# Mutating an antibody Fv against a Stenotrophomonas maltophilia cytosolic protein

The target, a cytosolic protein from Stenotrophomonas maltophilia: MYPPGENGIDGVYSHPDPPPDYVITEAKYNTGRLGGPYRDGTRQMDSEWINERLDSKVGVVEARRMRDAMNQGRVESILIRVAEDGTTQSYKLGMDGRVIGPSSF

The starting Fv, numbered sequentially along each chain: VH: QVQLQQSGSEMARPGASVKLPCKASGDPSTFKFIHWVKQRHGHGPEWIGNIGMLSRKTNYAEKFKNKVTLTVDRSSRTVYMHLSRLTSEDSAVYYCTRYVDDGDQDYWGQGTSLTVSS VL: DILMTQTPLSLPVSLGDQASISCRSSQNLLNSKGITYFEWYLQRPGQSPKLLIYKVSNRVSGVPDRFSGSGSGTDFTLKISRVEAEDLGIYYCFQASYDRPTFGGGTKLEIK

In silico complex, binder last:
């Protein structure tokens, strides 16, 4: 059974100095865009898109912990933009998958 | 597994507002966007808009952006469609729906029949 | 918004006939990822619409193989090879390739 949209989550990390408890990342090369909107209404890296993919990415037990953290606002979603020269810039994503500001991540 | 529970009938007077519920049951991992569809008697369906049950992001068809507001009550897992300044043209069946993965049937609520009359 | 125009508006048939229903969109439905979110629904009297075909040509699980969808770009077709009584009702095309999904106006499949 295929969920619509992009493949899985790029990266999931436990944060070494909470909060946040977890960081979820997507890397895009140069001018690449986050996917969507998809048939079901989700966009890549929005909360619904992430929620649907958690079990397969981290297993049921960790996914449950991450959902609890998401409900408490303790998960950060980050877009990492990789330039042609290999330098990176990071951006915070809101619950709707849109860039809301820069990140030092 | 996932069910979308709607009220069966609602009545309202012209000029009033109404709030139509759509309660999603089932596993939280299945929470997605809920879409709304209007169908007047003898007419085809019209897509109204959607809302993300987690993100609360909304999208509206242009025709409905000044008529409809979608909200989510997280604790009751219920989406509400708010219709304002009701007229007889708002009399219709309103469905909430949830798309499933490719290859499966989508889920549809049973529909709420709204009657706007004096 | 993308206009979806269905023809014919009414299609009278005898049971066992082949039926063909057309839908034309006002713009190309191929999205930037090479996907066409074009669907066919059947609505029987007193029921909500029921999804038959997704992504132009794929049958939803449980839909009989007498239903086939085809098309690309702006022109799409649903064919029923041998109409059965359960196939009667109103067929709607639907696009979700863009943020403002839209339905067609419907084609009523009915007995002569």
């Amino acid at each position: 059974m295929y969920p619509p949209g992009e493949n899985g989550i790029d990266g999931v990390y436990s944060h070494p100095d909470p909060p946040p408890d977890y960081v979820i990342t997507e890397a895009k090369y140069n001018t690449g865009r986050l996917g969507g909107p998809y048939r079901d209404g989700t966009r890549q890296m929005d909360s619904e898109w992430i929620n649907e993919r958690l079990d397969s990415k981290v297993g049921v037990v960790e996914a449950r912990r991450m959902r609890d953290a998401m409900n408490q606002g303790r998960v950060e979603s980050i877009l990492i933009r990789v330039a042609e020269d290999g330098t990176t810039q990071s951006y915070k994503l809101g619950m709707d998958g849109r860039v809301i500001g820069p990140s030092s991540f | 597994q996932v069910q979308l529970q709607q009220s069966g009938s609602e009545m309202a007077r012209p000029g009033a507002s109404v709030k139509l519920p759509c309660k999603a049951s089932g596993d939280p991992s299945t929470f997605k966007f809920i879409h709304w569809v209007k169908q007047r008697h003898g007419h085809g369906p019209e897509w109204i808009g959607n809302i993300g049950m987690l993100s609360r992001k909304t999208n509206y068809a242009e025709k409905f952006k000044n008529k409809v507001t979608l909200t989510v009550d997280r604790s009751s897992r219920t989406v509400y469609m708010h219709l304002s300044r009701l007229t007889s043209e708002d009399s219709a069946v309103y469905y909430c729906t949830r798309y499933v993965d490719d290859g499966d049937q989508d889920y549809w609520g049973q529909g709420t029949s709204l009657t706007v009359s004096s | 918004d993308i206009l979806m125009t269905q023809t014919p508006l009414s299609l009278p048939v005898s049971l066992g006939d082949q039926a063909s229903i057309s839908c034309r969109s006002s713009q190309n439905l191929l999205n930037s990822k090479g996907i066409t979110y074009f669907e066919w629904y059947l609505q029987r009297p007193g029921q909500s619409p029921k999804l038959l075909i997704y992504k132009v040509s794929n049958r939803v699980s449980g839909v009989p193989d007498r239903f086939s969808g085809s098309g690309s770009g702006t022109d799409f077709t649903l064919k029923i090879s041998r109409v059965e009584a359960e196939d009667l009702g109103i067929y709607y095309c639907f696009q979700a390739s863009y943020d403002r999904p839209t339905f067609g106006g419907g084609t009523k499949l009915e007995i002569k």

Nothing here is measured in a lab: every structure and every outcome is a computed prediction.

## CDR-H2 and the surroundings of target R39

Q: What is the predicted impact on binding of G to R at heavy-chain position 52?

A: Predicted strength falls sharply, so the starting design remains the incumbent, the best so far. Heavy-chain G52, in CDR-H2, grazes target E48. Arginine might seem a natural partner for that acid, but the variant has no reliable pose. There is probably too little room.

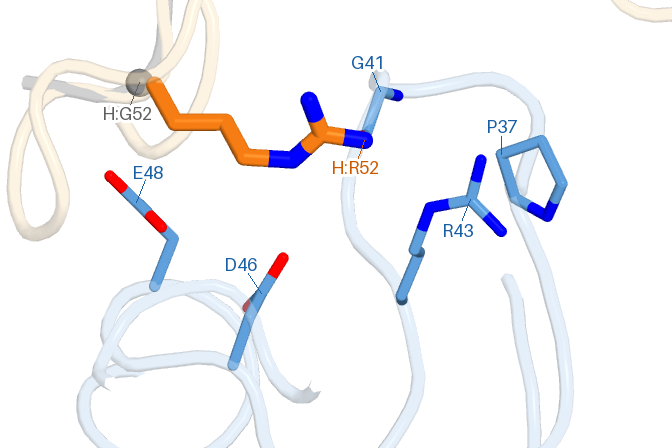
G to R at heavy-chain position 52, overlaid on the incumbent's pose near target D46 and E48, with the old side chain gray, the new one orange and the target blue. Dashes in these pictures mark polar contacts in a single prediction; the text goes by what most predictions agree on, which may be fewer bonds.

Q: How does G to K at heavy-chain position 52, with D to L at heavy-chain position 101, stack up against the incumbent?

A: It is predicted to fall far behind. Leucine removes a CDR-H3 charge close to the like-charged target E52, yet no dependable pose emerges. Crowding by lysine is plausible, though the two mutations cannot be separated.

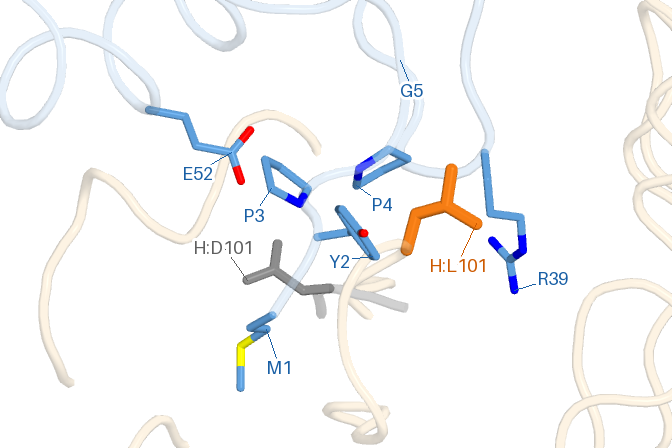
D to L at heavy-chain position 101, overlaid on the incumbent's pose near target P4, R39 and E52.

Q: With Y to F at light-chain position 37 and F to I at light-chain position 94, is predicted binding stronger or weaker?

A: Much weaker. Both original rings, in CDR-L1 and CDR-L3, lie against target R39, and aromatic faces suit arginine's flat, charged tip. One mutation removes a hydroxyl and the other a ring. The pose becomes uncertain, and either could be responsible.

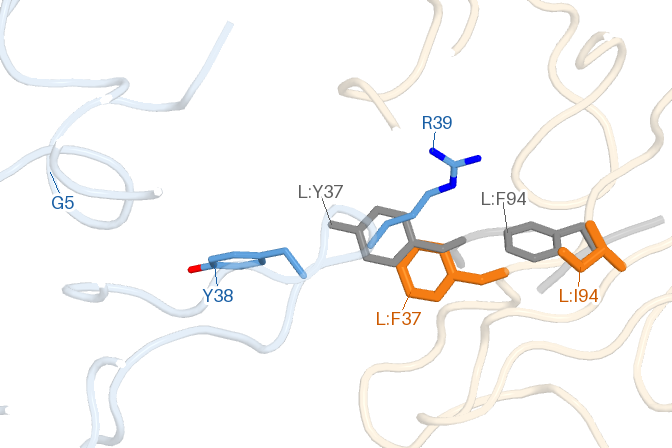
Y to F at light-chain position 37 and F to I at light-chain position 94, with target Y38 and R39.

Q: Is G to N at heavy-chain position 52, with E to R at light-chain position 39, expected to increase affinity?

A: No, a large decrease is expected. Light-chain E39 packs against target R39 and forms a salt bridge with it, while the variant cannot be placed with confidence. Two facing arginines would likely repel, and asparagine may also crowd the glycine's site.

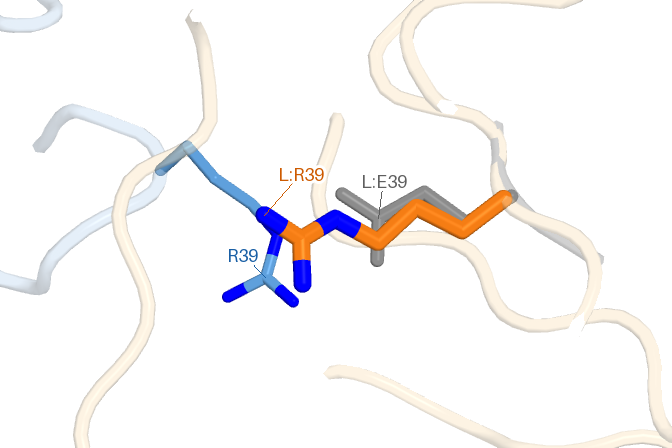
E to R at light-chain position 39, overlaid on the incumbent's pose beside target R39.

## The CDR3 loops and CDR-H1

Q: Briefly, what do D to N at heavy-chain position 104 and D to N at light-chain position 99 do to binding?

A: They improve it in the prediction, and both enter the incumbent. Heavy-chain position 104, in CDR-H3, makes no lasting target contact either way. Light-chain D99, in CDR-L3, rests on target P37 and forms a salt bridge with target R43, whereas asparagine only brushes P37. These contacts do not explain the gain.

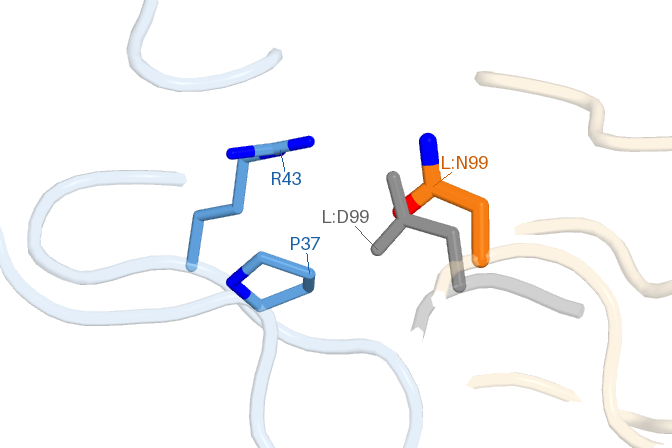
D to N at light-chain position 99, with target P37 and R43.

Q: How do F to S at heavy-chain position 33 and Y to D at light-chain position 37 affect binding strength?

A: Predicted strength drops steeply, leaving no trustworthy pose. Heavy-chain F33, in CDR-H1, covers target G41, T42 and E48, and light-chain Y37 flanks target R39. Small polar side chains probably cannot replace that much surface, even with aspartate's complementary charge.

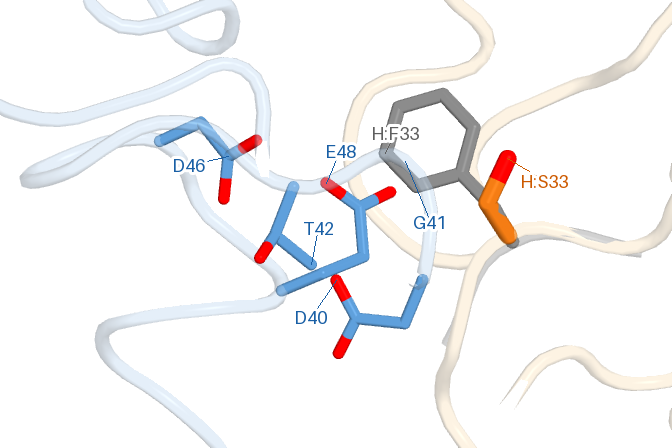
F to S at heavy-chain position 33, overlaid on the incumbent's pose near target G41, T42 and E48.

Q: Where does P to S at heavy-chain position 28, with S to G at heavy-chain position 29, stand against the incumbent?

A: Roughly level in predicted binding, and neither is kept. Position 28 loses its backbone hydrogen bond to target N51. Position 29, which only skimmed target N51, E52 and R67, gains a backbone bond to R67. With contacts also shifting elsewhere, gains and losses may cancel.

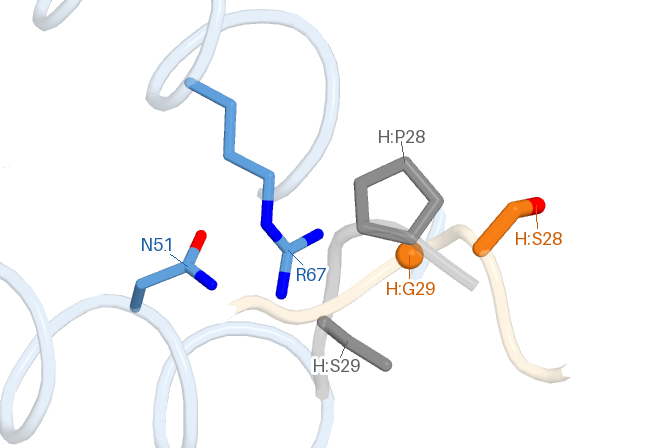
P to S at heavy-chain position 28 and S to G at heavy-chain position 29, with target N51 and R67.

Q: Stronger or weaker: what is predicted for F to A at heavy-chain position 33?

A: Far weaker, with no reliable pose. This single mutation isolates the ring lying across target G41, T42 and E48. A methyl group presumably leaves that patch uncovered.

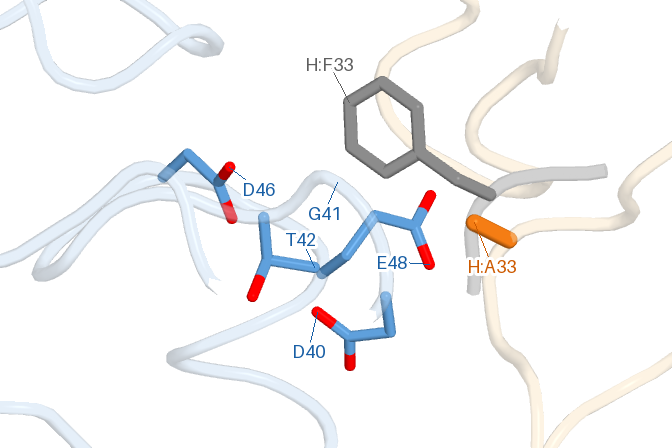
F to A at heavy-chain position 33, with target G41, T42 and E48.

## The target's E48 helix and R39–D40 loop

Q: Should L to Y at heavy-chain position 54, with E to W at light-chain position 39, be expected to raise affinity?

A: No, it is expected to fall greatly. Heavy-chain L54 nestles against target S47, E48 and N51. Tyrosine keeps the backbone bond to E48 but packs against target M95 instead. Tryptophan gives up the salt bridge to target R39 and finds no steady partner. The pose shifts, costing heavy-chain H35 its bond to target D40. Added bulk and lost charge may both contribute.

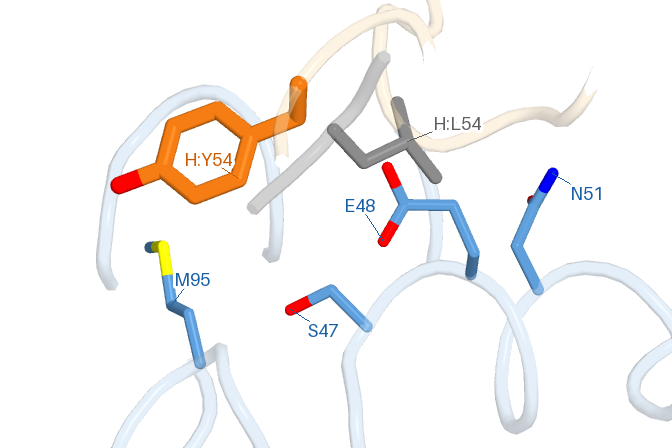
L to Y at heavy-chain position 54, with target S47, E48, N51 and M95.

Q: In short, what does Y to D at heavy-chain position 99 do to binding?

A: It badly impairs predicted binding, and the pose becomes uncertain. This CDR-H3 tyrosine lies against target R39 and D40. Aspartate could attract the arginine, but it removes the ring and probably repels D40.

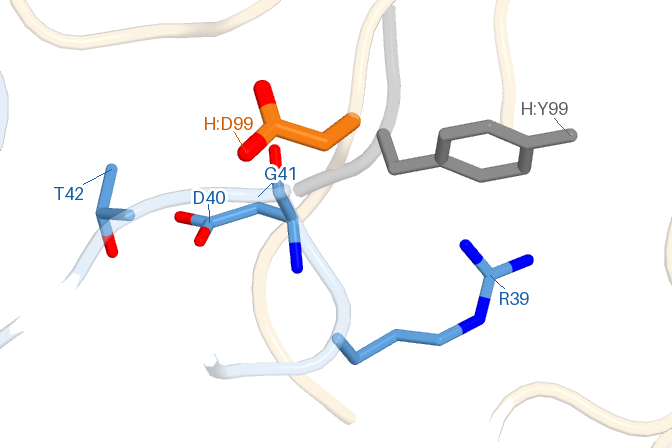
Y to D at heavy-chain position 99, overlaid on the incumbent's pose near target R39 and D40.

Q: What impact do K to R at heavy-chain position 32 and F to Y at heavy-chain position 33 have on binding?

A: Predicted strength increases, and both are carried forward. Lysine forms salt bridges with target D40 and E52, while arginine retains only the bridge and packing with E52. Tyrosine covers target G41, T42 and E48 as phenylalanine does. Positive charge and ring are both preserved, but the contacts reveal no clear source for the gain.

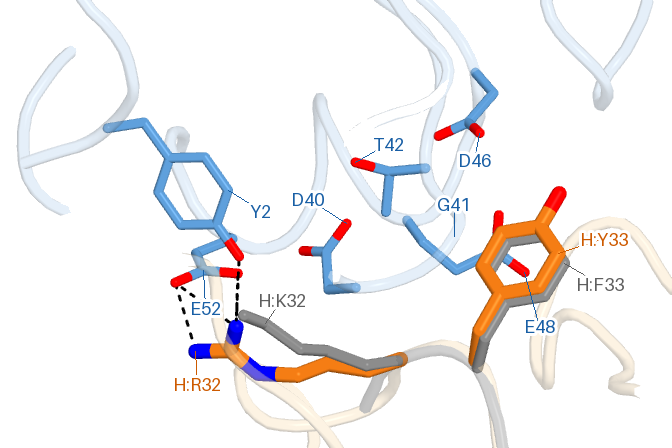
K to R at heavy-chain position 32 and F to Y at heavy-chain position 33, with target D40, G41, T42, E48 and E52.

Q: How does D to N at heavy-chain position 101 compare with the incumbent?

A: It comes out ahead in predicted binding and becomes the incumbent. The aspartate only grazes target R39. Asparagine packs against target D40 and hydrogen bonds to both its backbone and its side chain. A neutral amide that can donate hydrogen bonds likely suits this acidic neighbor better than another acid does.

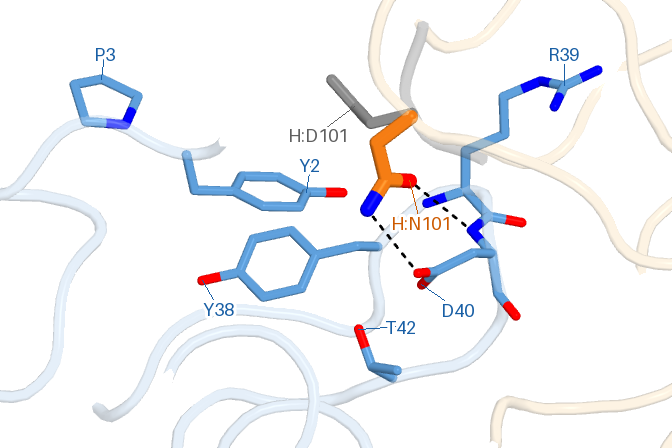
D to N at heavy-chain position 101, with target R39 and D40.

## The light-chain loops and CDR-H3

Q: Do Y to W at light-chain position 37 and Y to K at light-chain position 98 make predicted binding stronger or weaker?

A: Weaker. Tryptophan still lies against target R39, and position 98, in CDR-L3, has no stable target contact before or after. Some new contacts form elsewhere, but heavy-chain V100 loses its backbone bond to R39 and heavy-chain N101 loses both bonds to target D40.

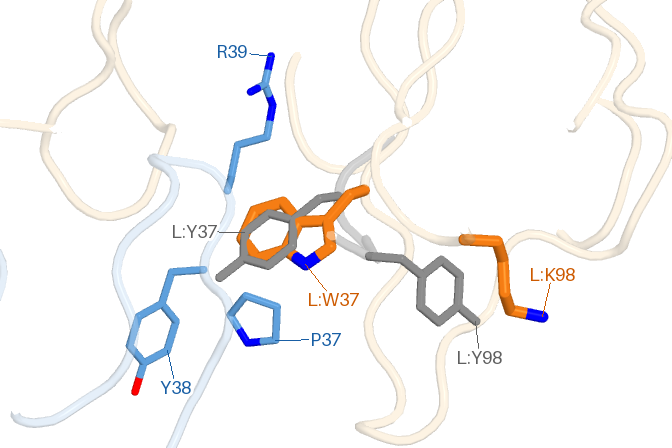
Y to W at light-chain position 37 and Y to K at light-chain position 98, with target P37, Y38 and R39.

Q: Is higher affinity expected from D to E at heavy-chain position 102 with Y to W at light-chain position 37?

A: No, little change is expected, and the incumbent stays. Neither acid at position 102 holds a target contact, and tryptophan again packs against target R39. The same heavy-chain V100 and N101 bonds disappear, so their loss alone cannot explain the previous step. The lysine there may have been the liability, unless glutamate compensates here.

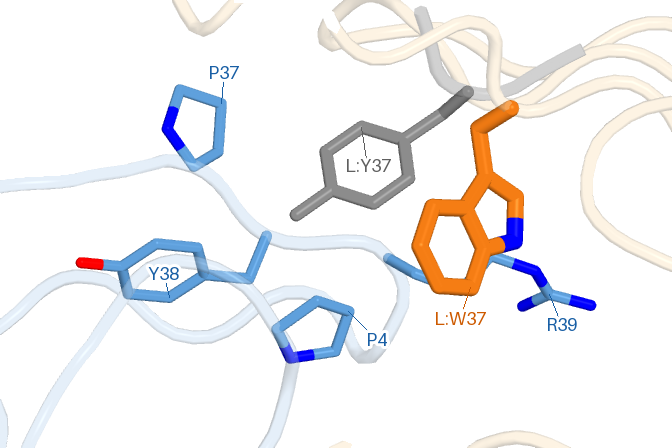
Y to W at light-chain position 37, with target P37, Y38 and R39.

Q: In brief, how does binding respond to D to Y at heavy-chain position 106 and K to P at light-chain position 33?

A: It suffers greatly in the prediction, with no dependable pose. Heavy-chain D106 forms a salt bridge with target R39 that tyrosine cannot make. Light-chain K33 only skims target R33, L34 and G35, but proline could distort CDR-L1. Either might be the cause.

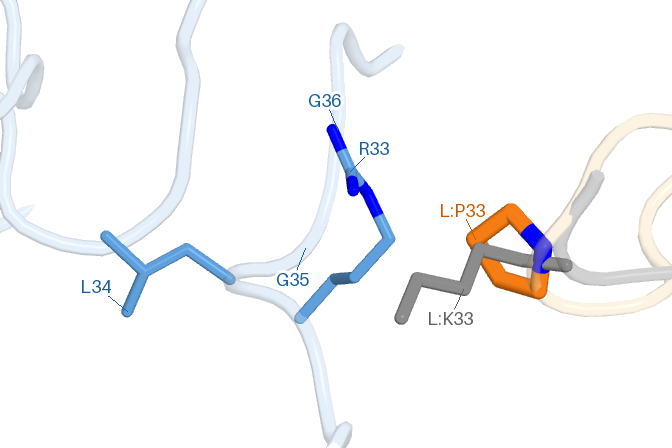
K to P at light-chain position 33, overlaid on the incumbent's pose near target R33, L34 and G35.

## Around target E48 and N51

Q: What happens to binding strength with S to Y at heavy-chain position 55 and K to E at light-chain position 33?

A: It is predicted to decrease sharply. Tyrosine keeps serine's backbone bond to target E48 and its contact with target M95, and adds target S47 and M70, but loses the side-chain bond to E48. Glutamate gains packing with target G35 and a bond to the backbone of target G36. Meanwhile, heavy-chain P28 and S29 let go of target N51. The new contacts may come at the expense of the fit along this helix.

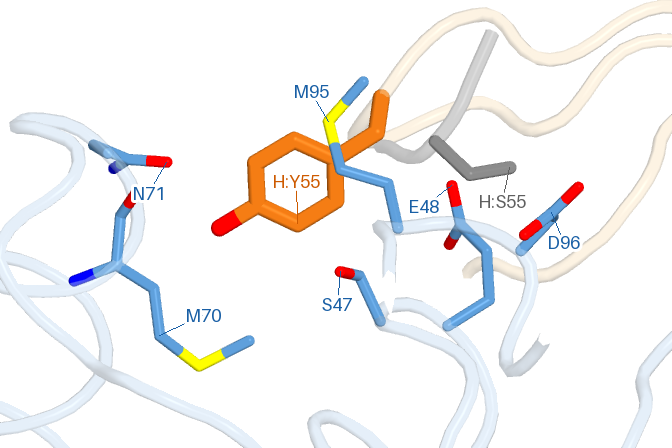
S to Y at heavy-chain position 55, with target S47, E48, M70 and M95.

Q: How does G to A at heavy-chain position 52 measure up to the incumbent?

A: It trails far behind in predicted binding. Alanine presses against target E48, which glycine only grazes. Heavy-chain Y33 gains a bond to target G41, but heavy-chain S55 loses its side-chain bond to E48 and heavy-chain S29 its bond to target N51. Even a methyl group seems too much here, consistent with the larger replacements.

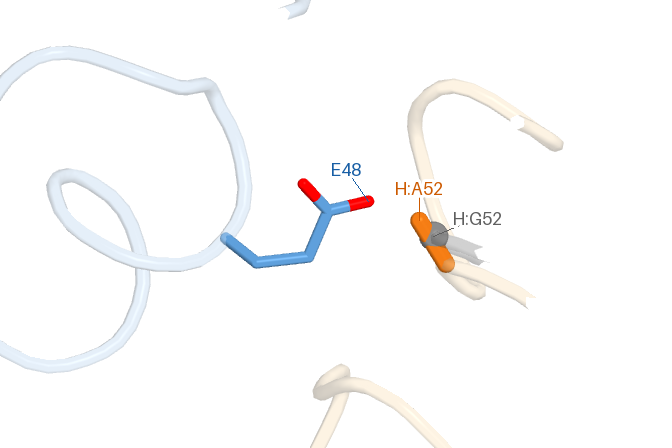
G to A at heavy-chain position 52, with target E48.

Q: Is predicted binding stronger or weaker with S to V at heavy-chain position 29 and Y to S at heavy-chain position 33?

A: Much weaker. Valine loses position 29's backbone bond to target N51. Serine only brushes target D40, T42 and E48, where tyrosine covered G41, T42 and E48. Heavy-chain N101 also loses its bonds to D40. The missing ring is a likely contributor, given the alanine result at position 33.

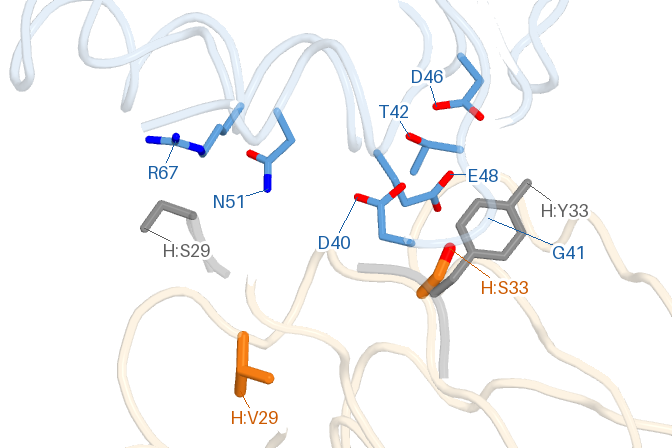
S to V at heavy-chain position 29 and Y to S at heavy-chain position 33, with target T42, E48 and N51.

## What this target wants from a binder

The best design overall is the last incumbent: VH: QVQLQQSGSEMARPGASVKLPCKASGDPSTFRYIHWVKQRHGHGPEWIGNIGMLSRKTNYAEKFKNKVTLTVDRSSRTVYMHLSRLTSEDSAVYYCTRYVNDGNQDYWGQGTSLTVSS VL: DILMTQTPLSLPVSLGDQASISCRSSQNLLNSKGITYFEWYLQRPGQSPKLLIYKVSNRVSGVPDRFSGSGSGTDFTLKISRVEAEDLGIYYCFQASYNRPTFGGGTKLEIK

It carries heavy-chain R32, Y33, N101 and N104, and light-chain N99. It is predicted to bind far better than the starting design, with moderate confidence in the modelled interface.

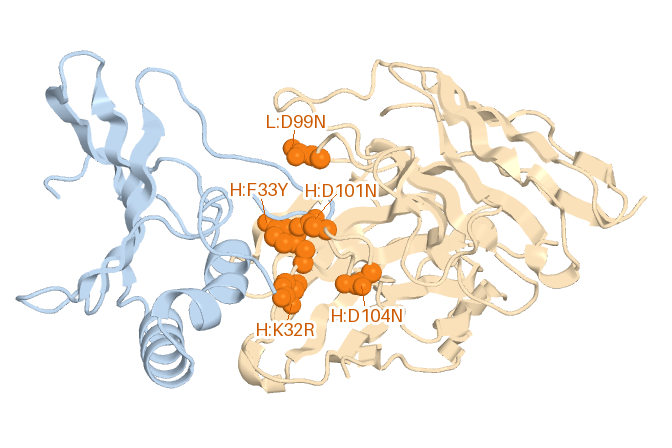
The whole final complex, with the target pale blue, the binder pale orange and the side chains that differ from the start as orange spheres.

The predictions favor surrounding target R39 with rings and acids: aromatics at heavy-chain position 99 and light-chain position 37, with heavy-chain D106 and light-chain E39 supplying salt bridges. Of these, only heavy-chain Y99 is tested alone. Beside target D40, they favor asparagine over aspartate at heavy-chain position 101.

They also favor an aromatic at heavy-chain position 33, across target G41, T42 and E48, and retain a positive side chain at heavy-chain position 32, facing target E52. Around E48, the favored CDR-H2 keeps G52, L54 and S55, with backbone bonds from positions 53 to 55.

The predictions argue most clearly against adding a side chain at heavy-chain position 52, shrinking the ring at heavy-chain position 33, or putting an acid at heavy-chain position 99. On the weaker evidence of paired mutations, they also discourage bulky rings at heavy-chain positions 54 and 55 and removal of the acids beside target R39.